Reading a nanobody interface with a bacterial DUF4377 protein

The target is a bacterial DUF4377 domain-containing protein, possibly just one domain of it. Its site is a surface of strands and neighbouring loops, mixing charged, polar and hydrophobic side chains.

Target sequence: MLNKDLKNYLIALAIMVGFVSCQEESPTRAIITVTTSNGAPAYDGANSCKVILSQQGQINSAGNESNVYKMDYTSSNGSVEFEFVNEAILNIDVEYTTGNDIYTAESVIKLVREELVRKTVVVN

Starting nanobody: EVQLVESGGGLVQTGDSLRLSCAASGSTFNILLMAWFRQAPGKQRELVARVWLDGDPYYADFAKVRFTISRDTAKQTVYLQMSSLRPEDTAVYYCAVKVRGKDYWGQGTQVTVSS

Folding the sequences together gives this model.
């Protein structure tokens, strides 16, 4: 009776350990927030910001196809999220077009594997 | 060091078309942004158009209808197709590129549009 109960407990524990070791990895993510110099989101009610995350590599024999390049637009809160497979150091290029004006800014972000990294970029 | 060679400028008549070209060399890195600027005598240099590596174009208001920017990434070359040229388009046209946060400029090519 006791040996049978102990055997069943050990089997249940082994199953629990197996479930724990099968957990999925978290994605590597970045949130870029673009603000004006006074801290408000860079948004004019109609236009948001173009955000480009890139890793510049050397030009290969097929041309310029050795790099990370992701582009998206911020939402009305000035933020945009990107997902990646791995850690990296990426350039941030931001372009905000409002009315007849165009504003740009540049920054850098260091992605950490399986973590969310946040970066704020100010356009002037 | 990045070097830019512009070509395609010249003297044309009102209503004519021109295609400007700018070839970039000397970079071992992707060129993220390529652009055309112009400067008329006595005026400030102004953006005409720019194109990102993904092909996304932007045009100044005066260029939106009449000009087309494009790029050939394999050749590291940017083009400006100018149509329905007017005398007010007379300027020196400059190629500019951004590589790793640094801007590089060409020497410029003269475009002159006569009546």
């Amino acid at each position: 009776m006791l040996n049978k109960d102990l055997k069943n407990y050990l089997i249940a524990l082994a199953i629990m350990v197996g479930f724990v070791s099968c957990q999925e990895e978290s994605p590597t993510r970045a949130i870029i927030t673009v603000t004006t110099s006074n801290g408000a989101p860079a948004y004019d009610g109609a236009n948001s910001c173009k955000v480009i995350l890139s890793q510049q590599g050397q030009i290969n024999s097929a041309g310029n196809e050795s790099n990370v390049y992701k582009m998206d637009y911020t939402s009305s809160n000035g933020s945009v999220e990107f997902e990646f497979v791995n850690e990296a150091i990426l350039n941030i290029d931001v372009e905000y077009t409002t009315g007849n004006d165009i504003y740009t800014a540049e920054s850098v972000i260091k992605l950490v594997r399986e973590e969310l990294v946040r970066k704020t970029v100010v356009v002037n | 060091e990045v070097q830019l060679v512009e070509s395609g400028g010249g003297l044309v008549q009102t209503g004519d078309s021109l295609r400007l070209s700018c070839a970039a060399s000397g970079s071992t890195f992707n060129i993220l942004l390529m652009a055309w600027f112009r400067q008329a005598p006595g005026k400030q240099r102004e953006l005409v158009a720019r194109v990102w590596l993904d092909g996304d174009p932007y045009y100044a208001d005066f260029a939106k209808v009449r000009f087309t920017i494009s790029r050939d990434t394999a050749k590291q070359t940017v083009y400006l197709q100018m149509s329905s040229l007017r005398p007010e388009d007379t300027a020196v046209y400059y190629c500019a590129v951004k590589v790793r946060g640094k801007d590089y400029w060409g020497q410029g090519t003269q475009v002159t549009v006569s009546s």

All structures and binding outcomes here are computed, and none is measured. Numbering runs sequentially along each chain, without an antibody scheme. Substitutions are always in the binder, and each variant is compared with its parent, the best design so far.

Variant 1. L53, in CDR2, rests against target Y69. Tighter or looser binding after L53V? Prediction: Much looser. No reliable bound arrangement emerges, so the parent stays. Valine is shorter and branches nearer the backbone, and it may fail to reach the tyrosine ring.

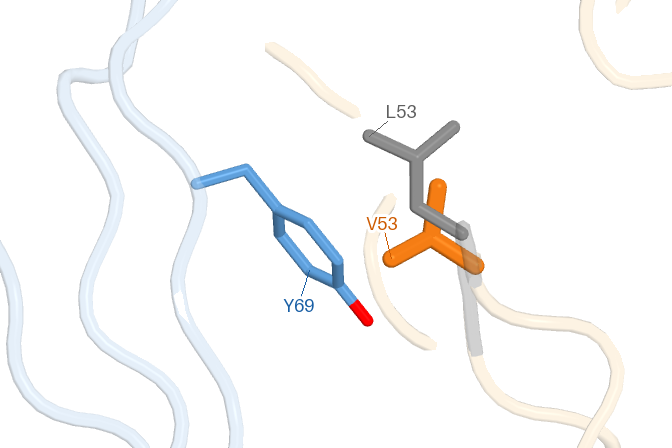
L53V beside target Y69, with the old side chain gray, the new one orange and the target's residues blue. Throughout, dashed lines are the polar contacts of just the one model drawn; the text counts only contacts that most of the models share.

Variant 2. W52, also in CDR2, lies across target K50, I52, D93 and E95. How would you describe the impact of W52E on binding? Prediction: Strongly negative, most likely. The binder cannot be placed with confidence. Glutamate probably gives up a broad packing surface while bringing negative charge toward the target's acids.

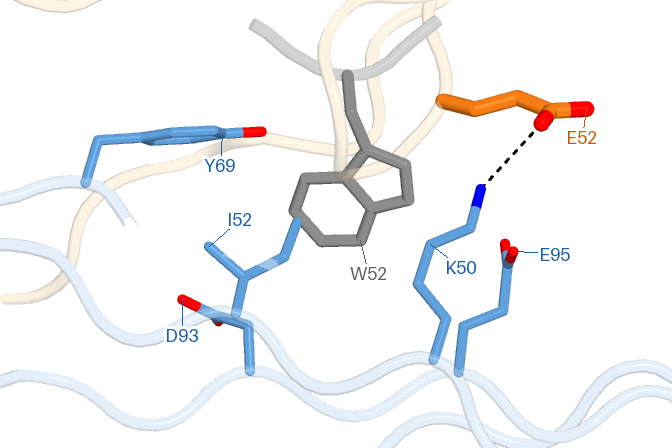
W52E with target K50, I52, Y69, D93 and E95.

Variant 3. N30, in CDR1, hydrogen-bonds to target N67, while L53 leans on target Y69. What does N30Y+L53N do to affinity? Prediction: Lowers it sharply. The geometry of the complex becomes uncertain. A lost hydrogen bond or poorer hydrophobic packing could be responsible, but neither substitution is tested alone.

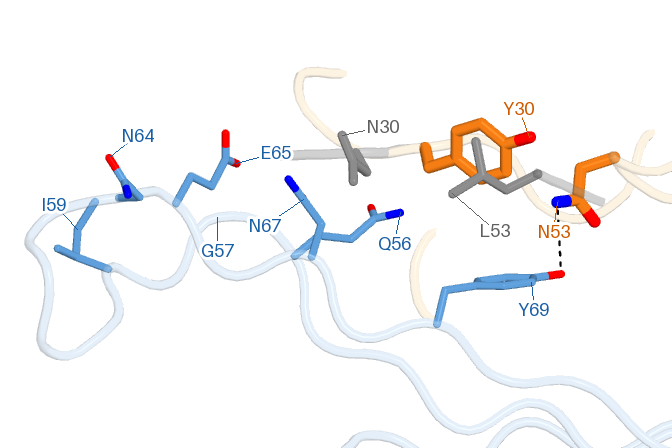
N30Y+L53N with target residues including Q56, I59, N67 and Y69.

Variant 4. D54, in CDR2, forms a salt bridge with target K50, and both touches and hydrogen-bonds to target Y69. If we introduce D54G, should we expect improvement? Prediction: No, expect a steep decline. No dependable complex is found, plausibly because glycine has no side chain to make those interactions.

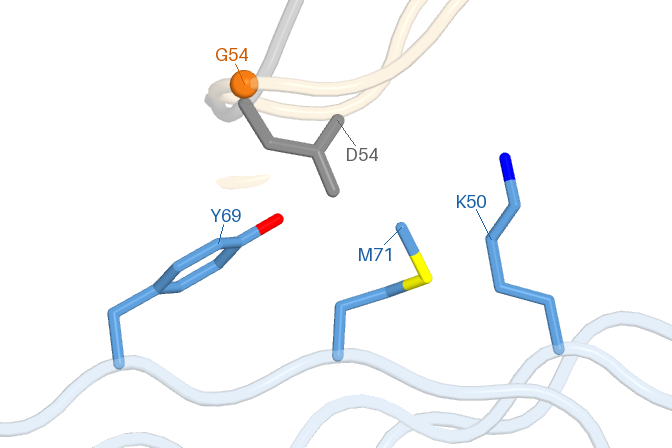
D54G with target K50, Y69 and M71.

Variant 5. The parent still has D54 engaging target K50 and Y69. True or false: D54R makes a weaker binder? Prediction: True, far weaker. Its placement is unresolved, but reversing the charge would be expected to turn attraction to the lysine into repulsion.

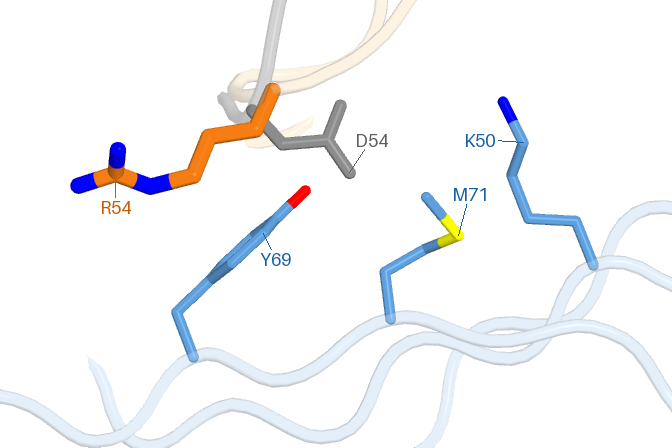
D54R with target K50, Y69 and M71.

Variant 6. S27, in CDR1, only grazes target I59. How would you characterise the impact of S27V on the bound state? Prediction: It is destabilised. The binder finds no convincing position. So faint an original contact does not explain the decline.

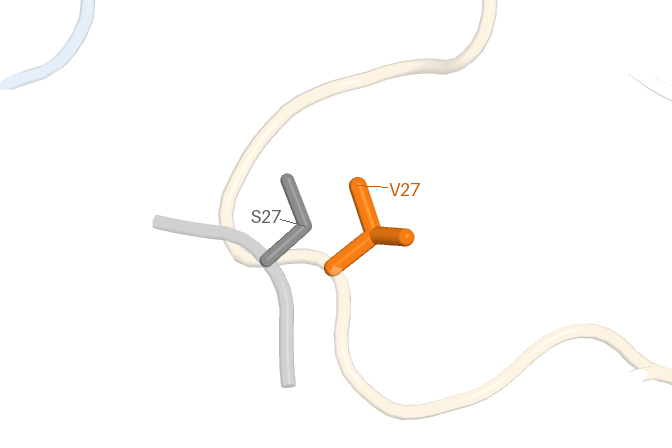
S27V, with no target residue near enough to be drawn.

Variant 7. Return to D54, whose carboxylate meets target K50 and Y69. Tighter or looser binding after D54Y? Prediction: Much looser. There is no trustworthy complex to inspect. With glycine, arginine and tyrosine all faring badly, the likely requirement is a compact, negatively charged side chain.

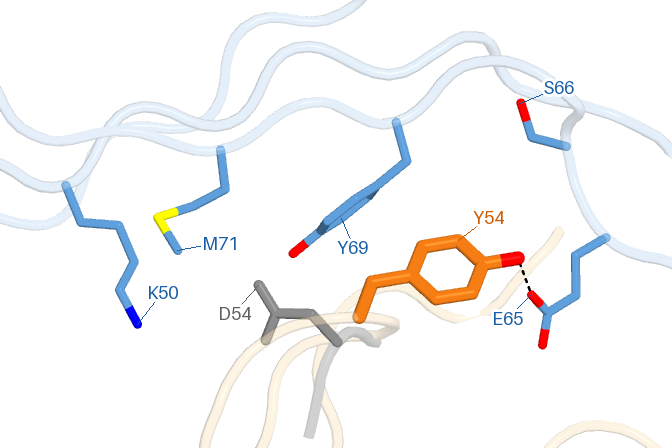
D54Y with target K50, E65, S66, Y69 and M71.

Variant 8. K98, in CDR3, makes a salt bridge with target E106. How would you describe the impact of K98N on binding? Prediction: Very negative, most likely. The binding mode is left undefined, and the starting design remains the parent. Short, neutral asparagine presumably cannot replace lysine's reach and charge.

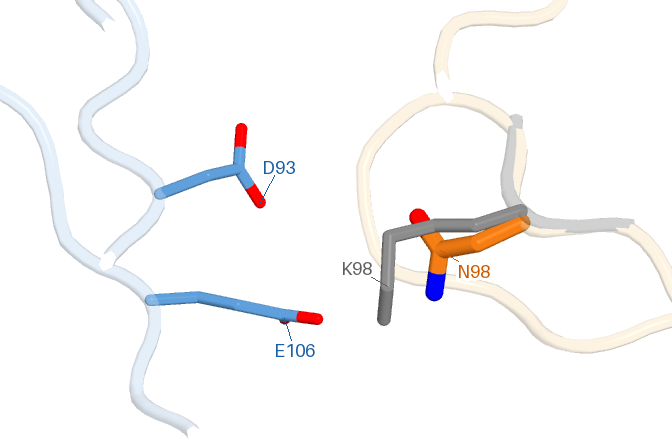
K98N laid onto the parent's pose, with target D93 and E106.

Variant 9. G101, in CDR3, just brushes target E106. What does G101P do to affinity? Prediction: Raises it greatly. The proline itself makes no lasting target contact. Elsewhere, W52 gains a hydrogen bond to target E95 and R100 settles against target N91, although D56 now sits near the like-charged target E95 and T28 loses its backbone hydrogen bond to target I59. Proline may stiffen the loop in a useful shape. This variant becomes the parent.

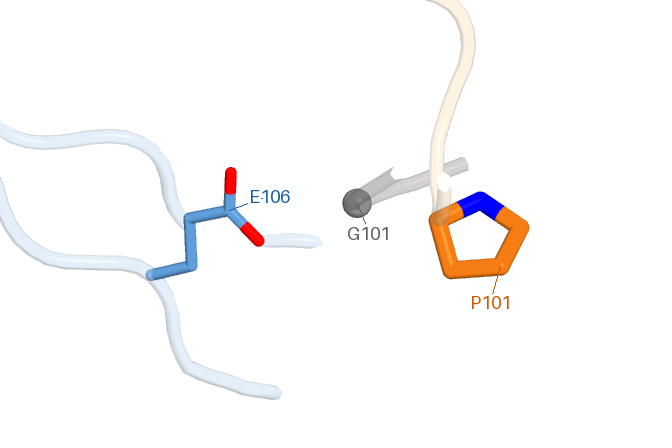
G101P with target E106.

Variant 10. L32, in CDR1, sits against target Y69. If we introduce L32R, should we expect improvement? Prediction: No, expect a large decline. No credible docking results, and the parent is kept. A long, charged side chain probably fits poorly where leucine meets the aromatic ring.

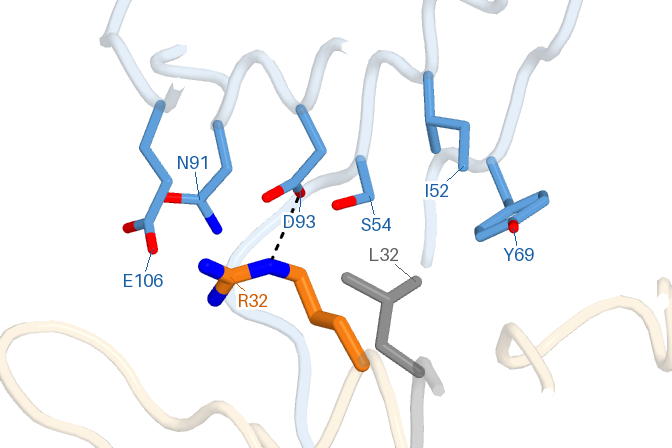
L32R with target residues including I52, Y69, D93 and E106.

Variant 11. F29, in CDR1, touches target G57, while W52 covers target K50, I52, D93 and E95, hydrogen-bonding to the last. True or false: F29S+W52L weakens binding? Prediction: True, severely. The complex is too uncertain to read contacts from. Leucine lacks tryptophan's breadth and hydrogen-bond donor, a plausible cause, though F29S may share the blame.

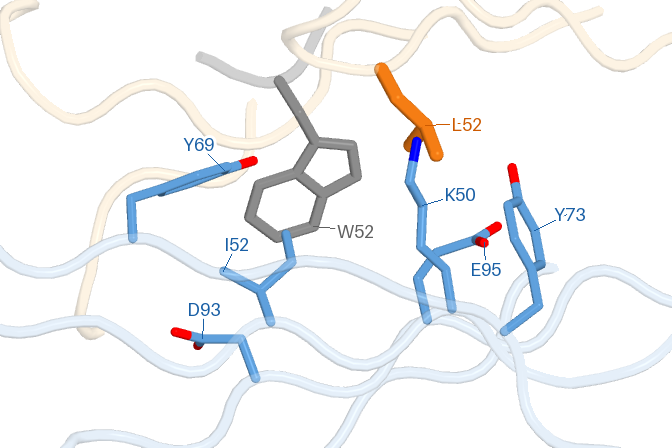
W52L with target residues including K50, I52, D93 and E95.

Variant 12. In the parent, F29 still contacts target G57, and L32 target Y69. How would you characterise the impact of F29L+L32I on the bound state? Prediction: It is stabilised. L29 lightly skims target Q56 and N67, and I32 keeps the packing against Y69. Reshaping these side chains while keeping them hydrophobic may improve the fit of CDR1, but neither can be credited alone. Both are carried forward.

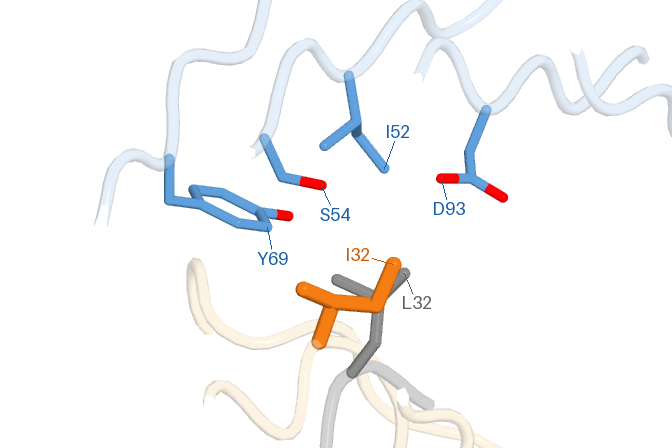
L32I with target I52, S54, Y69 and D93.

Variant 13. D56, in CDR2, forms a salt bridge with target K50 but also lies near the acidic target E95. Tighter or looser binding after D56G? Prediction: Looser. Glycine holds no consistent contact with the target. The salt bridge apparently outweighs the repulsion, although added loop flexibility could also matter. D56 stays.

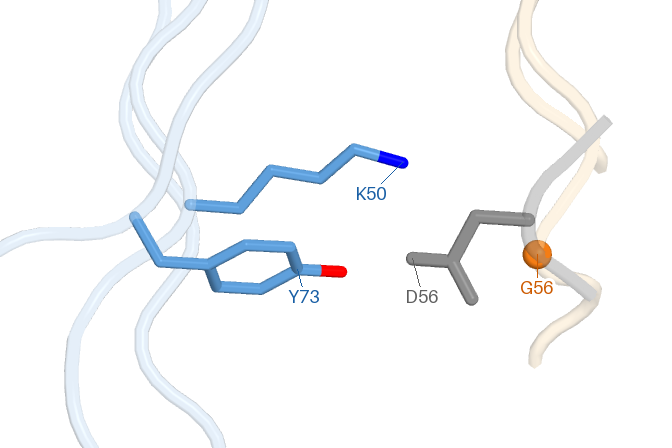
D56G with target K50 and Y73.

Variant 14. L53 continues to lie against target Y69. How would you describe the impact of L53H on binding? Prediction: Negative, most likely. Histidine still meets Y69, so the contacts alone do not explain the loss. Taken with L53V, this suggests that both leucine's shape and its hydrophobicity matter. The parent is unchanged.

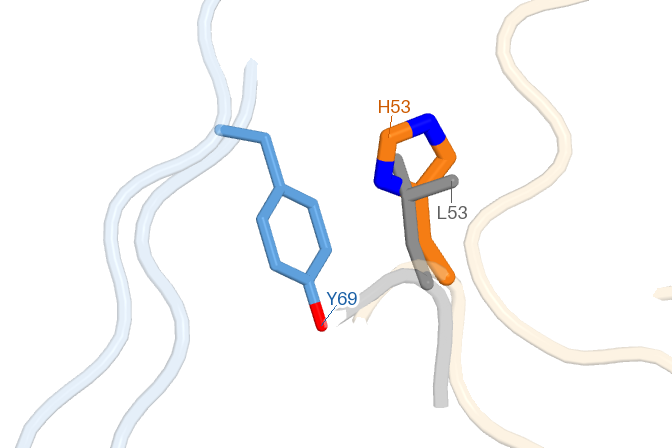
L53H with target Y69.

Variant 15. R100, in CDR3, now presses against target N91 and E106, hydrogen-bonds to the backbone of target I92 and S107, and forms salt bridges with target D93 and E106. What does R100S do to affinity? Prediction: Raises it. S100 nestles against N91, hydrogen-bonds to it through the binder's backbone, and also hydrogen-bonds to D93. K98 gains a salt bridge with target D93, and V99 comes to rest on target Q56. The smaller residue may let the whole loop seat better. This variant becomes the parent.

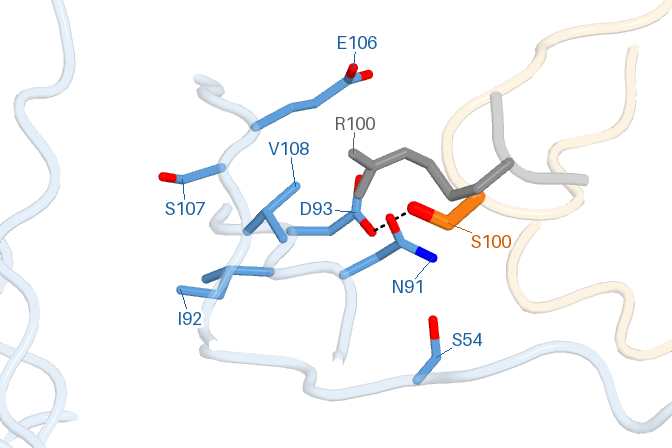
R100S with target residues including N91, I92, D93, E106 and S107.

Variant 16. I32 contacts target Y69 and D93, while W52 spans target K50, I52 and E95 and hydrogen-bonds to E95. If we introduce I32D+W52L, should we expect improvement? Prediction: No, expect a major decline. No well-defined complex appears, and the parent stands. An acid near target D93 and the loss of the indole ring could each hurt, but their effects cannot be separated here.

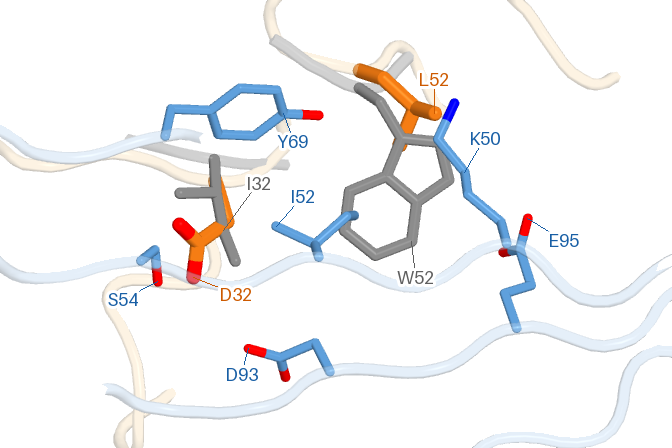
I32D+W52L laid onto the parent's pose, with target residues including K50, I52, Y69, D93 and E95.

The best design overall is variant 15, which carries F29L+L32I+R100S+G101P. It is predicted to bind far better than the starting nanobody, and its interface is modelled with confidence.

Final sequence: EVQLVESGGGLVQTGDSLRLSCAASGSTLNIILMAWFRQAPGKQRELVARVWLDGDPYYADFAKVRFTISRDTAKQTVYLQMSSLRPEDTAVYYCAVKVSPKDYWGQGTQVTVSS

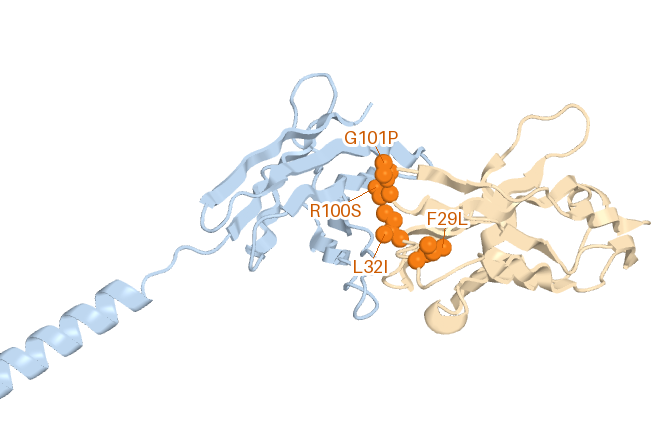
The whole final complex, with the target pale blue, the binder pale orange and the side chains that differ from the start as orange spheres.

What, then, does this target want from a binder? In CDR2, the predictions favor a broad aromatic, W52, over target K50, I52 and E95, with the acids D54 and D56 paired to K50. Around target Y69 they favor aliphatic side chains, I32 and L53, together with the hydrogen bond from D54. N30 hydrogen-bonds to the target's backbone and R50 pairs with target E95, though neither is tested alone.

In CDR3, they favor a positive K98 facing target D93 and E106, a small polar S100 beside target N91 and D93, and proline at 101, probably for loop shape. They argue against putting charge at binder position 32, shortening L53 or making it polar, shrinking W52, removing the charges of D54, D56 or K98, and placing valine at 27. They also favor judging a loop as a whole, since even a well-connected arginine can be worth trading for a serine.